# Fitting a minibinder to the loops of a ChrR-like cupin

Let's begin with a proline. It sits between a valine and a phenylalanine in a surface loop of our target, a ChrR-like cupin domain-containing protein from Pseudomonadota. Facing it is a helical minibinder of 85 residues. Every structure and outcome we discuss is a computer prediction, based on how a model rates the interface, and none has been measured.

Here is the target: MKPALIEKIVDFGALDWEHPPHFDEGIDQVVLVDTLDEHAKRGMRTRIVRFAPGRGTLVPFVHDYHEEVYLITGDQSRYDVGSQVRFETYQPGSYFVRPAGTPHGPLCSDAGCLLLEIHYYGHREDAR

And here is the starting binder: MKTKAELKKEYDEKIQELIEDIKKTIEENKKLPKEERKKKAREALREFSDEFVDIYYEYPEFETSGEQQSELRELFKKLLALVNN

Co-folded model of the target and the binder:
């Protein structure tokens, strides 16, 4: 399946934000491209994730796909939920790659943030 | 000699045990002296988060279902409420 043509996004506020039922409160997404097939372990997904100010995730995450993240605006921190201590705080332009099976989070944002996330499967034996 | 199906079963059992341990900890917190409730809830959030990560290190081929993740999130919210009250 080919993704739809998207040439530019100029107003993030006007996107079709959705709140999937498994997302933490105040965290939303817009899926831009989704060819991810978790059954076949193929494809990719590109989405924008938005944290409202003062919101964060509570439970760590791990995925069986690779994840790349780019912090577009705002801030994001790794933190301890109970004490609210921030261990690391990231600025716009920060980039992360999390290979499949890498636990991450919880993460929070004090000012709110926008993240570009790219998810994909890849196997050395499936380089076709 | 463990199959992928047997490993999946073990993973799901570990996740279910974690869920039950959190539920038990929340109930036991109600019986603690008031001054200890916040401290113990804070410790529990850290400890259960670490335990969850450890399960993934042991079973790196699997992930929680959306239903499992949502249940864990709701339990973590309950622990966090004990920290904040």
């Amino acid at each position: 399946m080919k993704p739809a043509l998207i040439e530019k996004i100029v107003d993030f506020g006007a996107l079709d934000w959705e709140h999937p039922p498994h997302f933490d409160e105040g965290i939303d997404q817009v899926v831009l491209v989704d060819t991810l097939d978790e059954h076949a372990k193929r494809g990719m997904r590109t989405r924008i994730v938005r944290f409202a100010p003062g919101r964060g995730t509570l439970v760590p995450f791990v995925h069986d796909y690779h994840e790349e993240v780019y912090l577009i605006t705002g801030d994001q921190s790794r933190y301890d939920v109970g004490s609210q201590v921030r261990f690391e705080t990231y600025q716009p332009g920060s980039y992360f790659v999390r290979p499949a099976g890498t636990p991450h989070g919880p993460l929070c944002s004090d000012a709110g943030c926008l993240l570009l996330e790219i998810h994909y499967y890849g196997h050395r034996e499936d380089a076709r | 000699m463990k199959t992928k199906a047997e490993l999946k079963k073990e993973y799901d059992e570990k996740i279910q045990e974690l869920i039950e341990d959190i539920k038990k900890t929340i109930e036991e917190n109600k019986k603690l002296p008031k001054e200890e409730r916040k401290k113990k809830a804070r410790e529990a959030l850290r400890e259960f988060s670490d335990e969850f990560v450890d399960i993934y290190y042991e079973y790196p081929e699997f992930e929680t279902s959306g239903e499992q993740q949502s249940e864990l999130r709701e339990l973590f919210k309950k622990l966090l409420a004990l920290v904040n009250n």

That proline is target P60. The binder's second helix lies across it and target P103, while the third helix runs past target H22, L58 and V59. Each mutant is made from the best design so far, which we call the template, and is compared with it.

## 1. E63S and F76K

We first combine E63S, in the binder's connecting loop, with F76K in helix 3, and the mutant is predicted to bind far worse. In the template, E63 sits near the like charges of target E38 and D64, while F76 rests against target L58 and V59. The mutant cannot be placed reliably. A charge facing those hydrophobic residues is a plausible cause, but the two mutations are not tested separately. We keep neither.

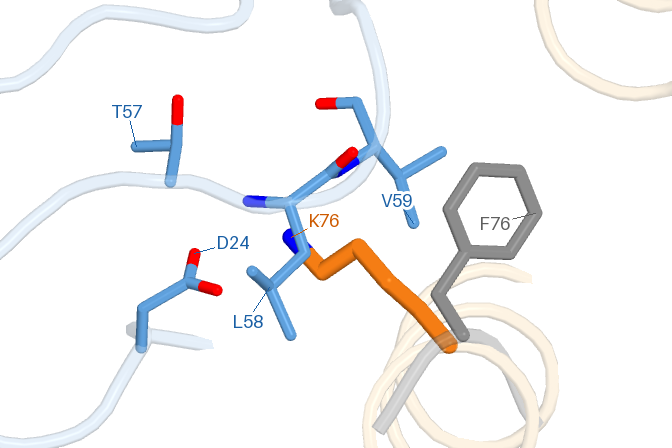
F76K is overlaid on the template's pose near target D24, L58 and V59, with the old side chain gray, the new one orange and target residues blue. Only one of the repeated predictions is pictured each time, with dashes for its possible hydrogen bonds; a bond that most other predictions lack is treated as absent in the text.

## 2. R73P

R73P, in helix 3, comes out far behind in the prediction. The arginine hydrogen-bonds to the backbone of target P21 and H22 and lies against target D24. With proline, no dependable binding arrangement emerges. Proline cannot donate those bonds and tends to disrupt helices, so either effect could be responsible. The arginine stays.

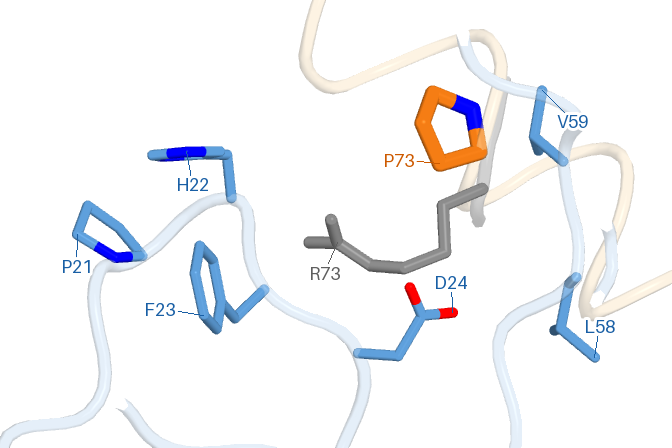
R73P is overlaid on the template's pose beside target P21, H22, F23 and D24.

## 3. S70D

S70D, also in helix 3, is predicted to strengthen binding greatly. The serine only grazes target P21 and H22, whereas aspartate sits against that histidine and hydrogen-bonds to it. The backbone of binder G66 gains a bond to H22 too, although binder R73 gives up some contact with P21 and H22. A carboxylate is a good acceptor for a histidine NH, which probably helps anchor this loop. This mutant becomes our template.

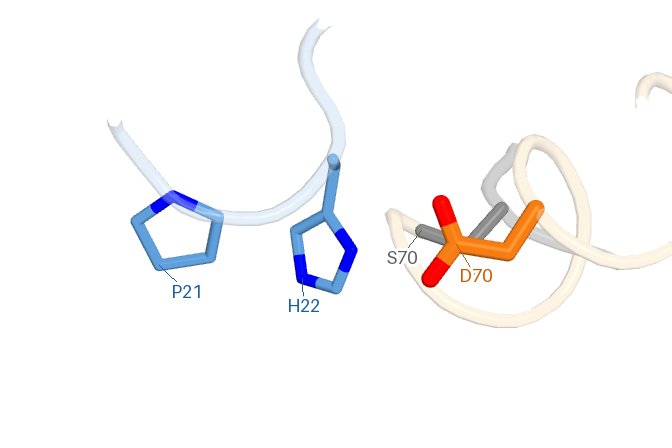
S70D appears with target P21 and H22.

## 4. Q69M

With Q69M in helix 3, predicted binding is essentially unchanged. Glutamine touches target V59 and F61 and hydrogen-bonds to the backbone of target P60. Methionine keeps the nonpolar contacts without the bond, while elsewhere binder K77 gains a salt bridge to target E25. The gains and losses may simply cancel, and the template retains glutamine.

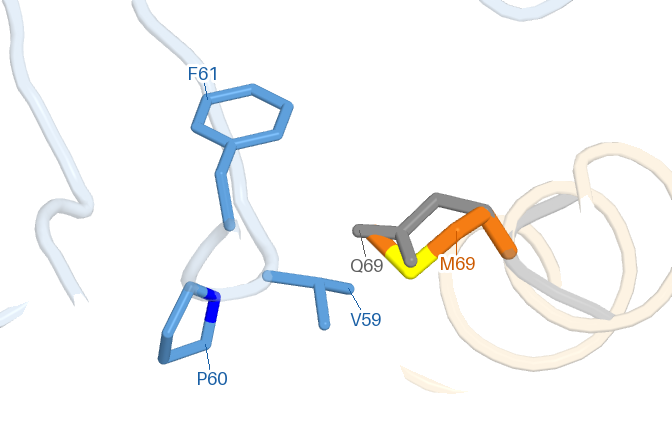
Q69M is shown beside target V59, P60 and F61.

## 5. Y56I and D70S

Next we pair Y56I in helix 2 with D70S in helix 3, and the prediction puts the mutant behind. Isoleucine still reaches target V62 and P103, as tyrosine does. Serine loses the hydrogen bond to target H22, and the salt bridge from binder R73 to target D24 also disappears. Mutant 3 makes the missing aspartate a likely contributor, though we cannot tell what isoleucine does alone. Both mutations are dropped.

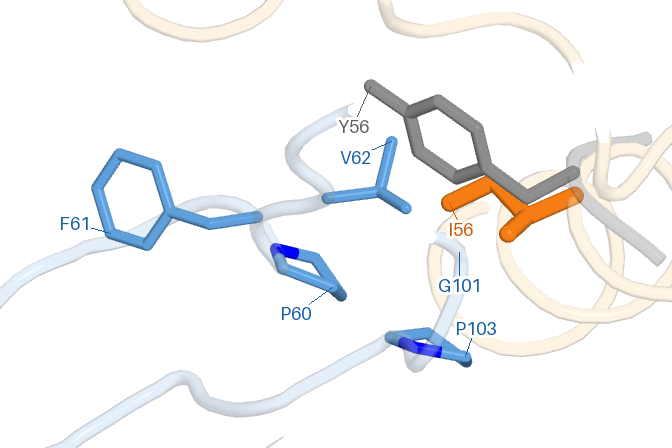
Y56I is drawn among target P60, F61, V62 and P103.

## 6. Q69N

Shortening the helix 3 glutamine with Q69N is predicted to weaken binding. Asparagine offers the same amide on a chain one carbon shorter, yet holds none of glutamine's contacts with target V59, P60 and F61. Since methionine is tolerated here, reach seems to matter more than the amide. The template stands.

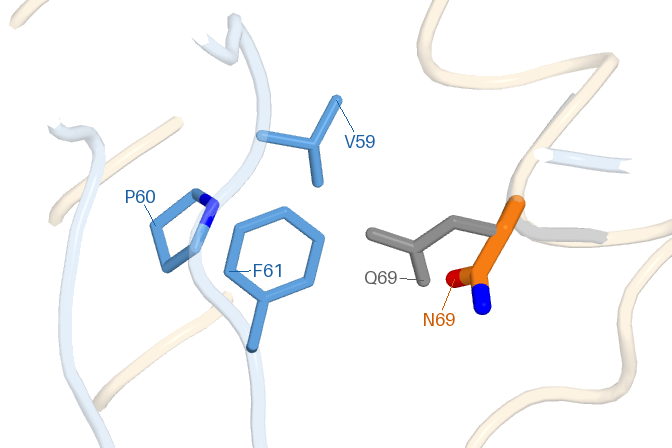
Q69N appears alongside target V59, P60 and F61.

## 7. R46K and G66Q

Together, R46K in helix 2 and G66Q in helix 3 are predicted to be harmful. Arginine and lysine alike only brush target D80. Glutamine lies against target H22, but the backbone hydrogen bond that glycine makes to it is gone, as is binder R73's salt bridge with target D24. Perhaps the added side chain crowds the histidine, although the pairing leaves that open. Neither is carried forward.

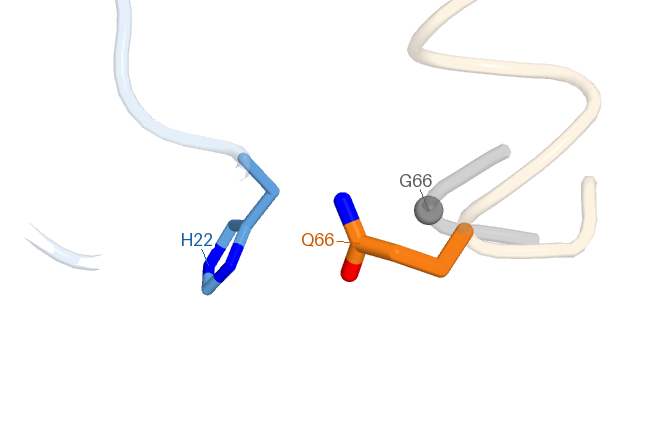
G66Q is shown next to target H22.

## 8. F52L

F52L, in helix 2, comes out ahead in the prediction. Phenylalanine contacts target V59 and P60, while leucine touches only the proline. Elsewhere, binder E63 meets target H63, and binder Q69 loses its bond to the P60 backbone. These contacts do not readily explain the gain, though a smaller side chain might let the helices settle differently. We take this as the new template.

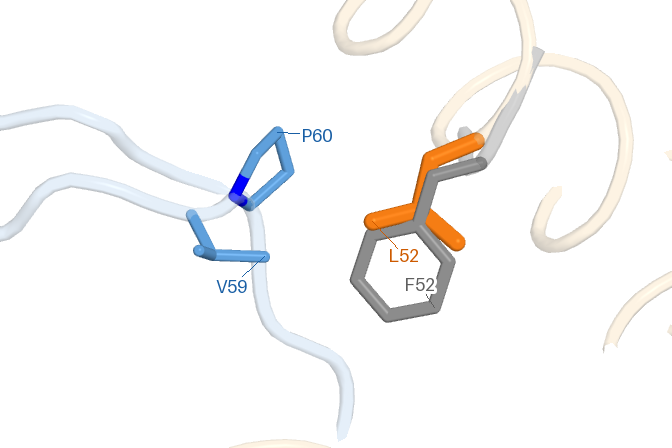
F52L is drawn with target V59 and P60.

## 9. Y56F

Removing a hydroxyl from helix 2 with Y56F is predicted to be harmless, with no advantage either. Both rings lie against target P60, F61, V62 and P103, which suggests that the aromatic surface is what suits this nonpolar patch. The template keeps tyrosine.

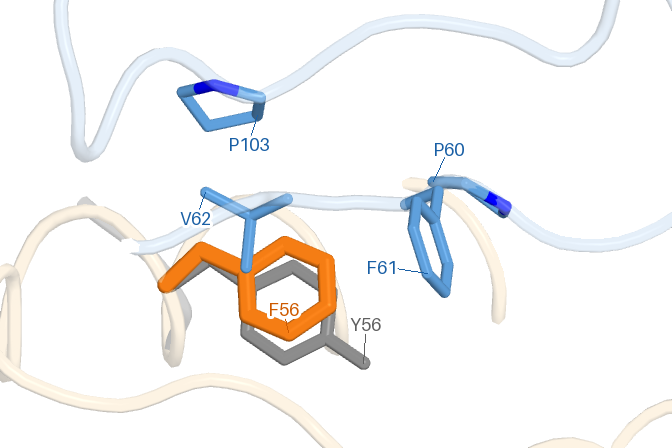
Y56F appears among target P60, F61, V62 and P103.

## 10. V53L and Y56D

The helix 2 pair V53L and Y56D is predicted to weaken binding severely. Leucine preserves valine's contacts with target P60 and P103. Aspartate still touches target V62 and P103 but loses tyrosine's contacts with P60 and F61. Trading a broad ring for a charge on a nonpolar patch is probably costly, though leucine may share the blame. We discard both.

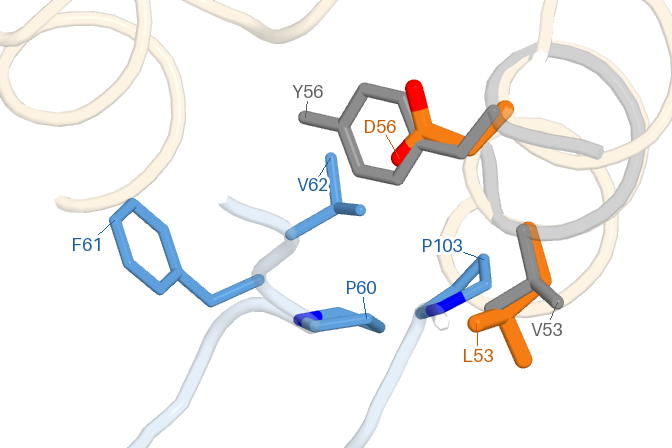
V53L and Y56D are shown with target P60, F61, V62 and P103.

## 11. T64L and Q69M

Now T64L in the connecting loop joins Q69M in helix 3, and this mutant is predicted to bind better. Threonine touches target F61 and hydrogen-bonds with the V62 backbone, whereas leucine merely skims target V59 and P60. Methionine keeps glutamine's contacts with V59 and F61 but loses its hydrogen bond, which in this template goes to the V59 backbone.

So the contacts offer no clear explanation. Burying fewer polar groups might help. Q69M alone makes no predicted difference in mutant 4, but that is a different template, so we credit the pair and carry both forward.

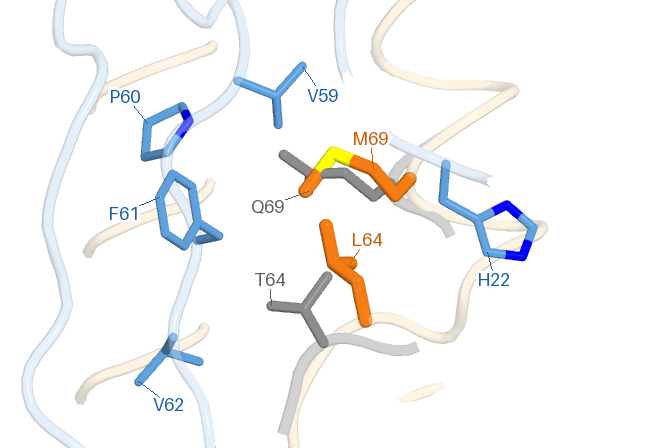
T64L and Q69M are drawn near target H22, V59, P60, F61 and V62.

## 12. Y56F

On this template, Y56F again comes out level in the prediction. This time the tyrosine has a hydrogen bond to the backbone of target P60. Phenylalanine gives it up while keeping the contacts with target P60, F61, V62 and P103, so that bond appears to add little. Tyrosine remains.

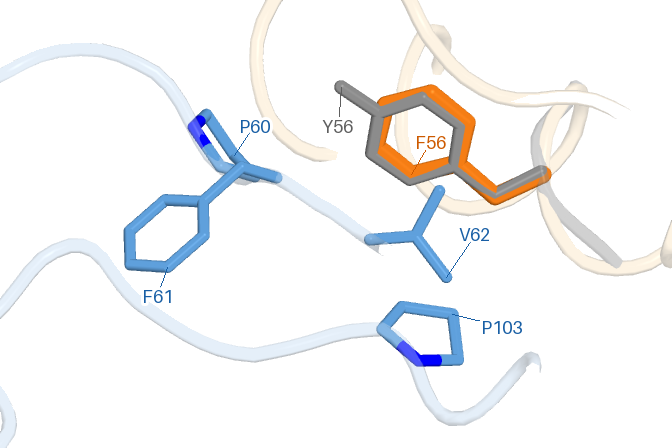
Y56F is pictured beside target P60, F61, V62 and P103.

## 13. S49F

With S49F in helix 2, the design is predicted to bind far worse. Serine sits against target P60, and phenylalanine keeps that contact while also reaching target P106. Notice that extra contact need not mean a better design. The contacts alone don't account for the drop, but the ring may be too bulky for such a close approach. We stay with serine.

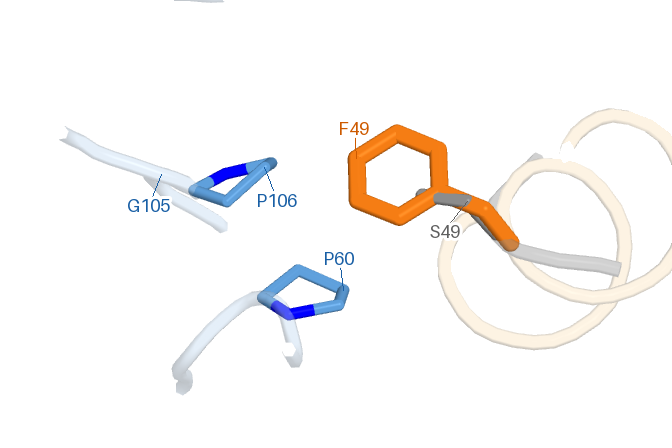
S49F appears with target P60, G105 and P106.

## 14. F76M

F76M, in helix 3, leaves predicted binding about where it is. Phenylalanine rests on target L58 and V59, and methionine makes only glancing contact with them. Apparently a flexible nonpolar side chain is enough here, which fits our suspicion about lysine's charge in mutant 1 without proving it. The template is unchanged.

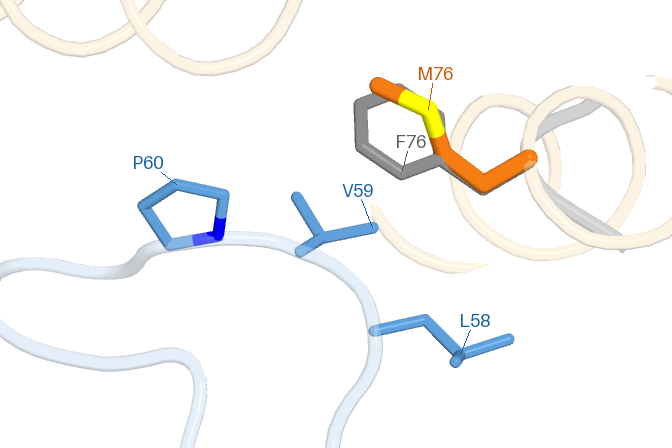
F76M is shown near target L58, V59 and P60.

## 15. V53I

The prediction puts V53I, in helix 2, neither ahead nor behind. Valine and isoleucine both contact target P60 and P103. Both are branched and nonpolar, a reasonable match for proline rings, and the extra carbon seems to fit without contributing. Valine is retained.

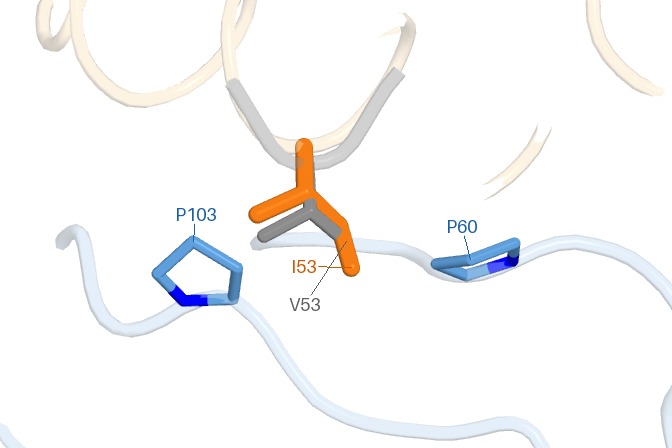
V53I is drawn with target P60 and P103.

## 16. Y57R

Y57R, further along helix 2, is predicted to be harmless but no help. Arginine touches target P103 just as tyrosine does. Its long chain may supply that contact while leaving the charge exposed to water. We keep tyrosine.

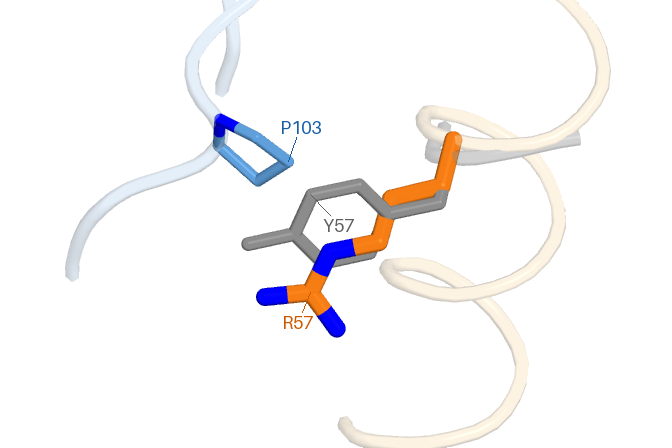
Y57R appears beside target P103.

## What this target wants from a binder

The best design overall is mutant 11, which carries F52L, T64L, Q69M and S70D. It is predicted to bind far better than the start, and its interface is modelled with confidence.

Here is its sequence: MKTKAELKKEYDEKIQELIEDIKKTIEENKKLPKEERKKKAREALREFSDELVDIYYEYPEFELSGEQMDELRELFKKLLALVNN

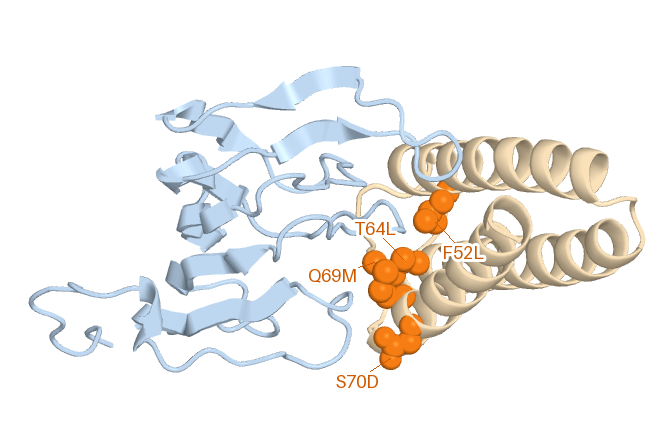
The whole final complex shows the target in pale blue and the binder in pale orange, with side chains that differ from the start as orange spheres.

The predictions favor nonpolar cover for the target's L58 to V62 stretch and P103. On binder helix 2, that means a small residue at 49, valine or isoleucine at 53 and an aromatic ring at 56. Leucine is preferred to phenylalanine at 52, and 57 accepts tyrosine or arginine. On helix 3, they favor a long side chain at 69, particularly methionine paired with leucine at loop position 64, and phenylalanine or methionine at 76. Binder R42, L72, K77 and L80 also meet the target, but these mutants leave them untested.

Around target H22 and D24, the predictions favor polar partners: binder D70 and the G66 backbone bonding to the histidine, and binder R73 forming a salt bridge with D24.

They argue against proline at binder position 73, a bulky ring at 49 and a short amide at 69. Less certainly, because the evidence comes from paired mutations, they also discourage a charge at 56 or 76 and a large side chain at 66.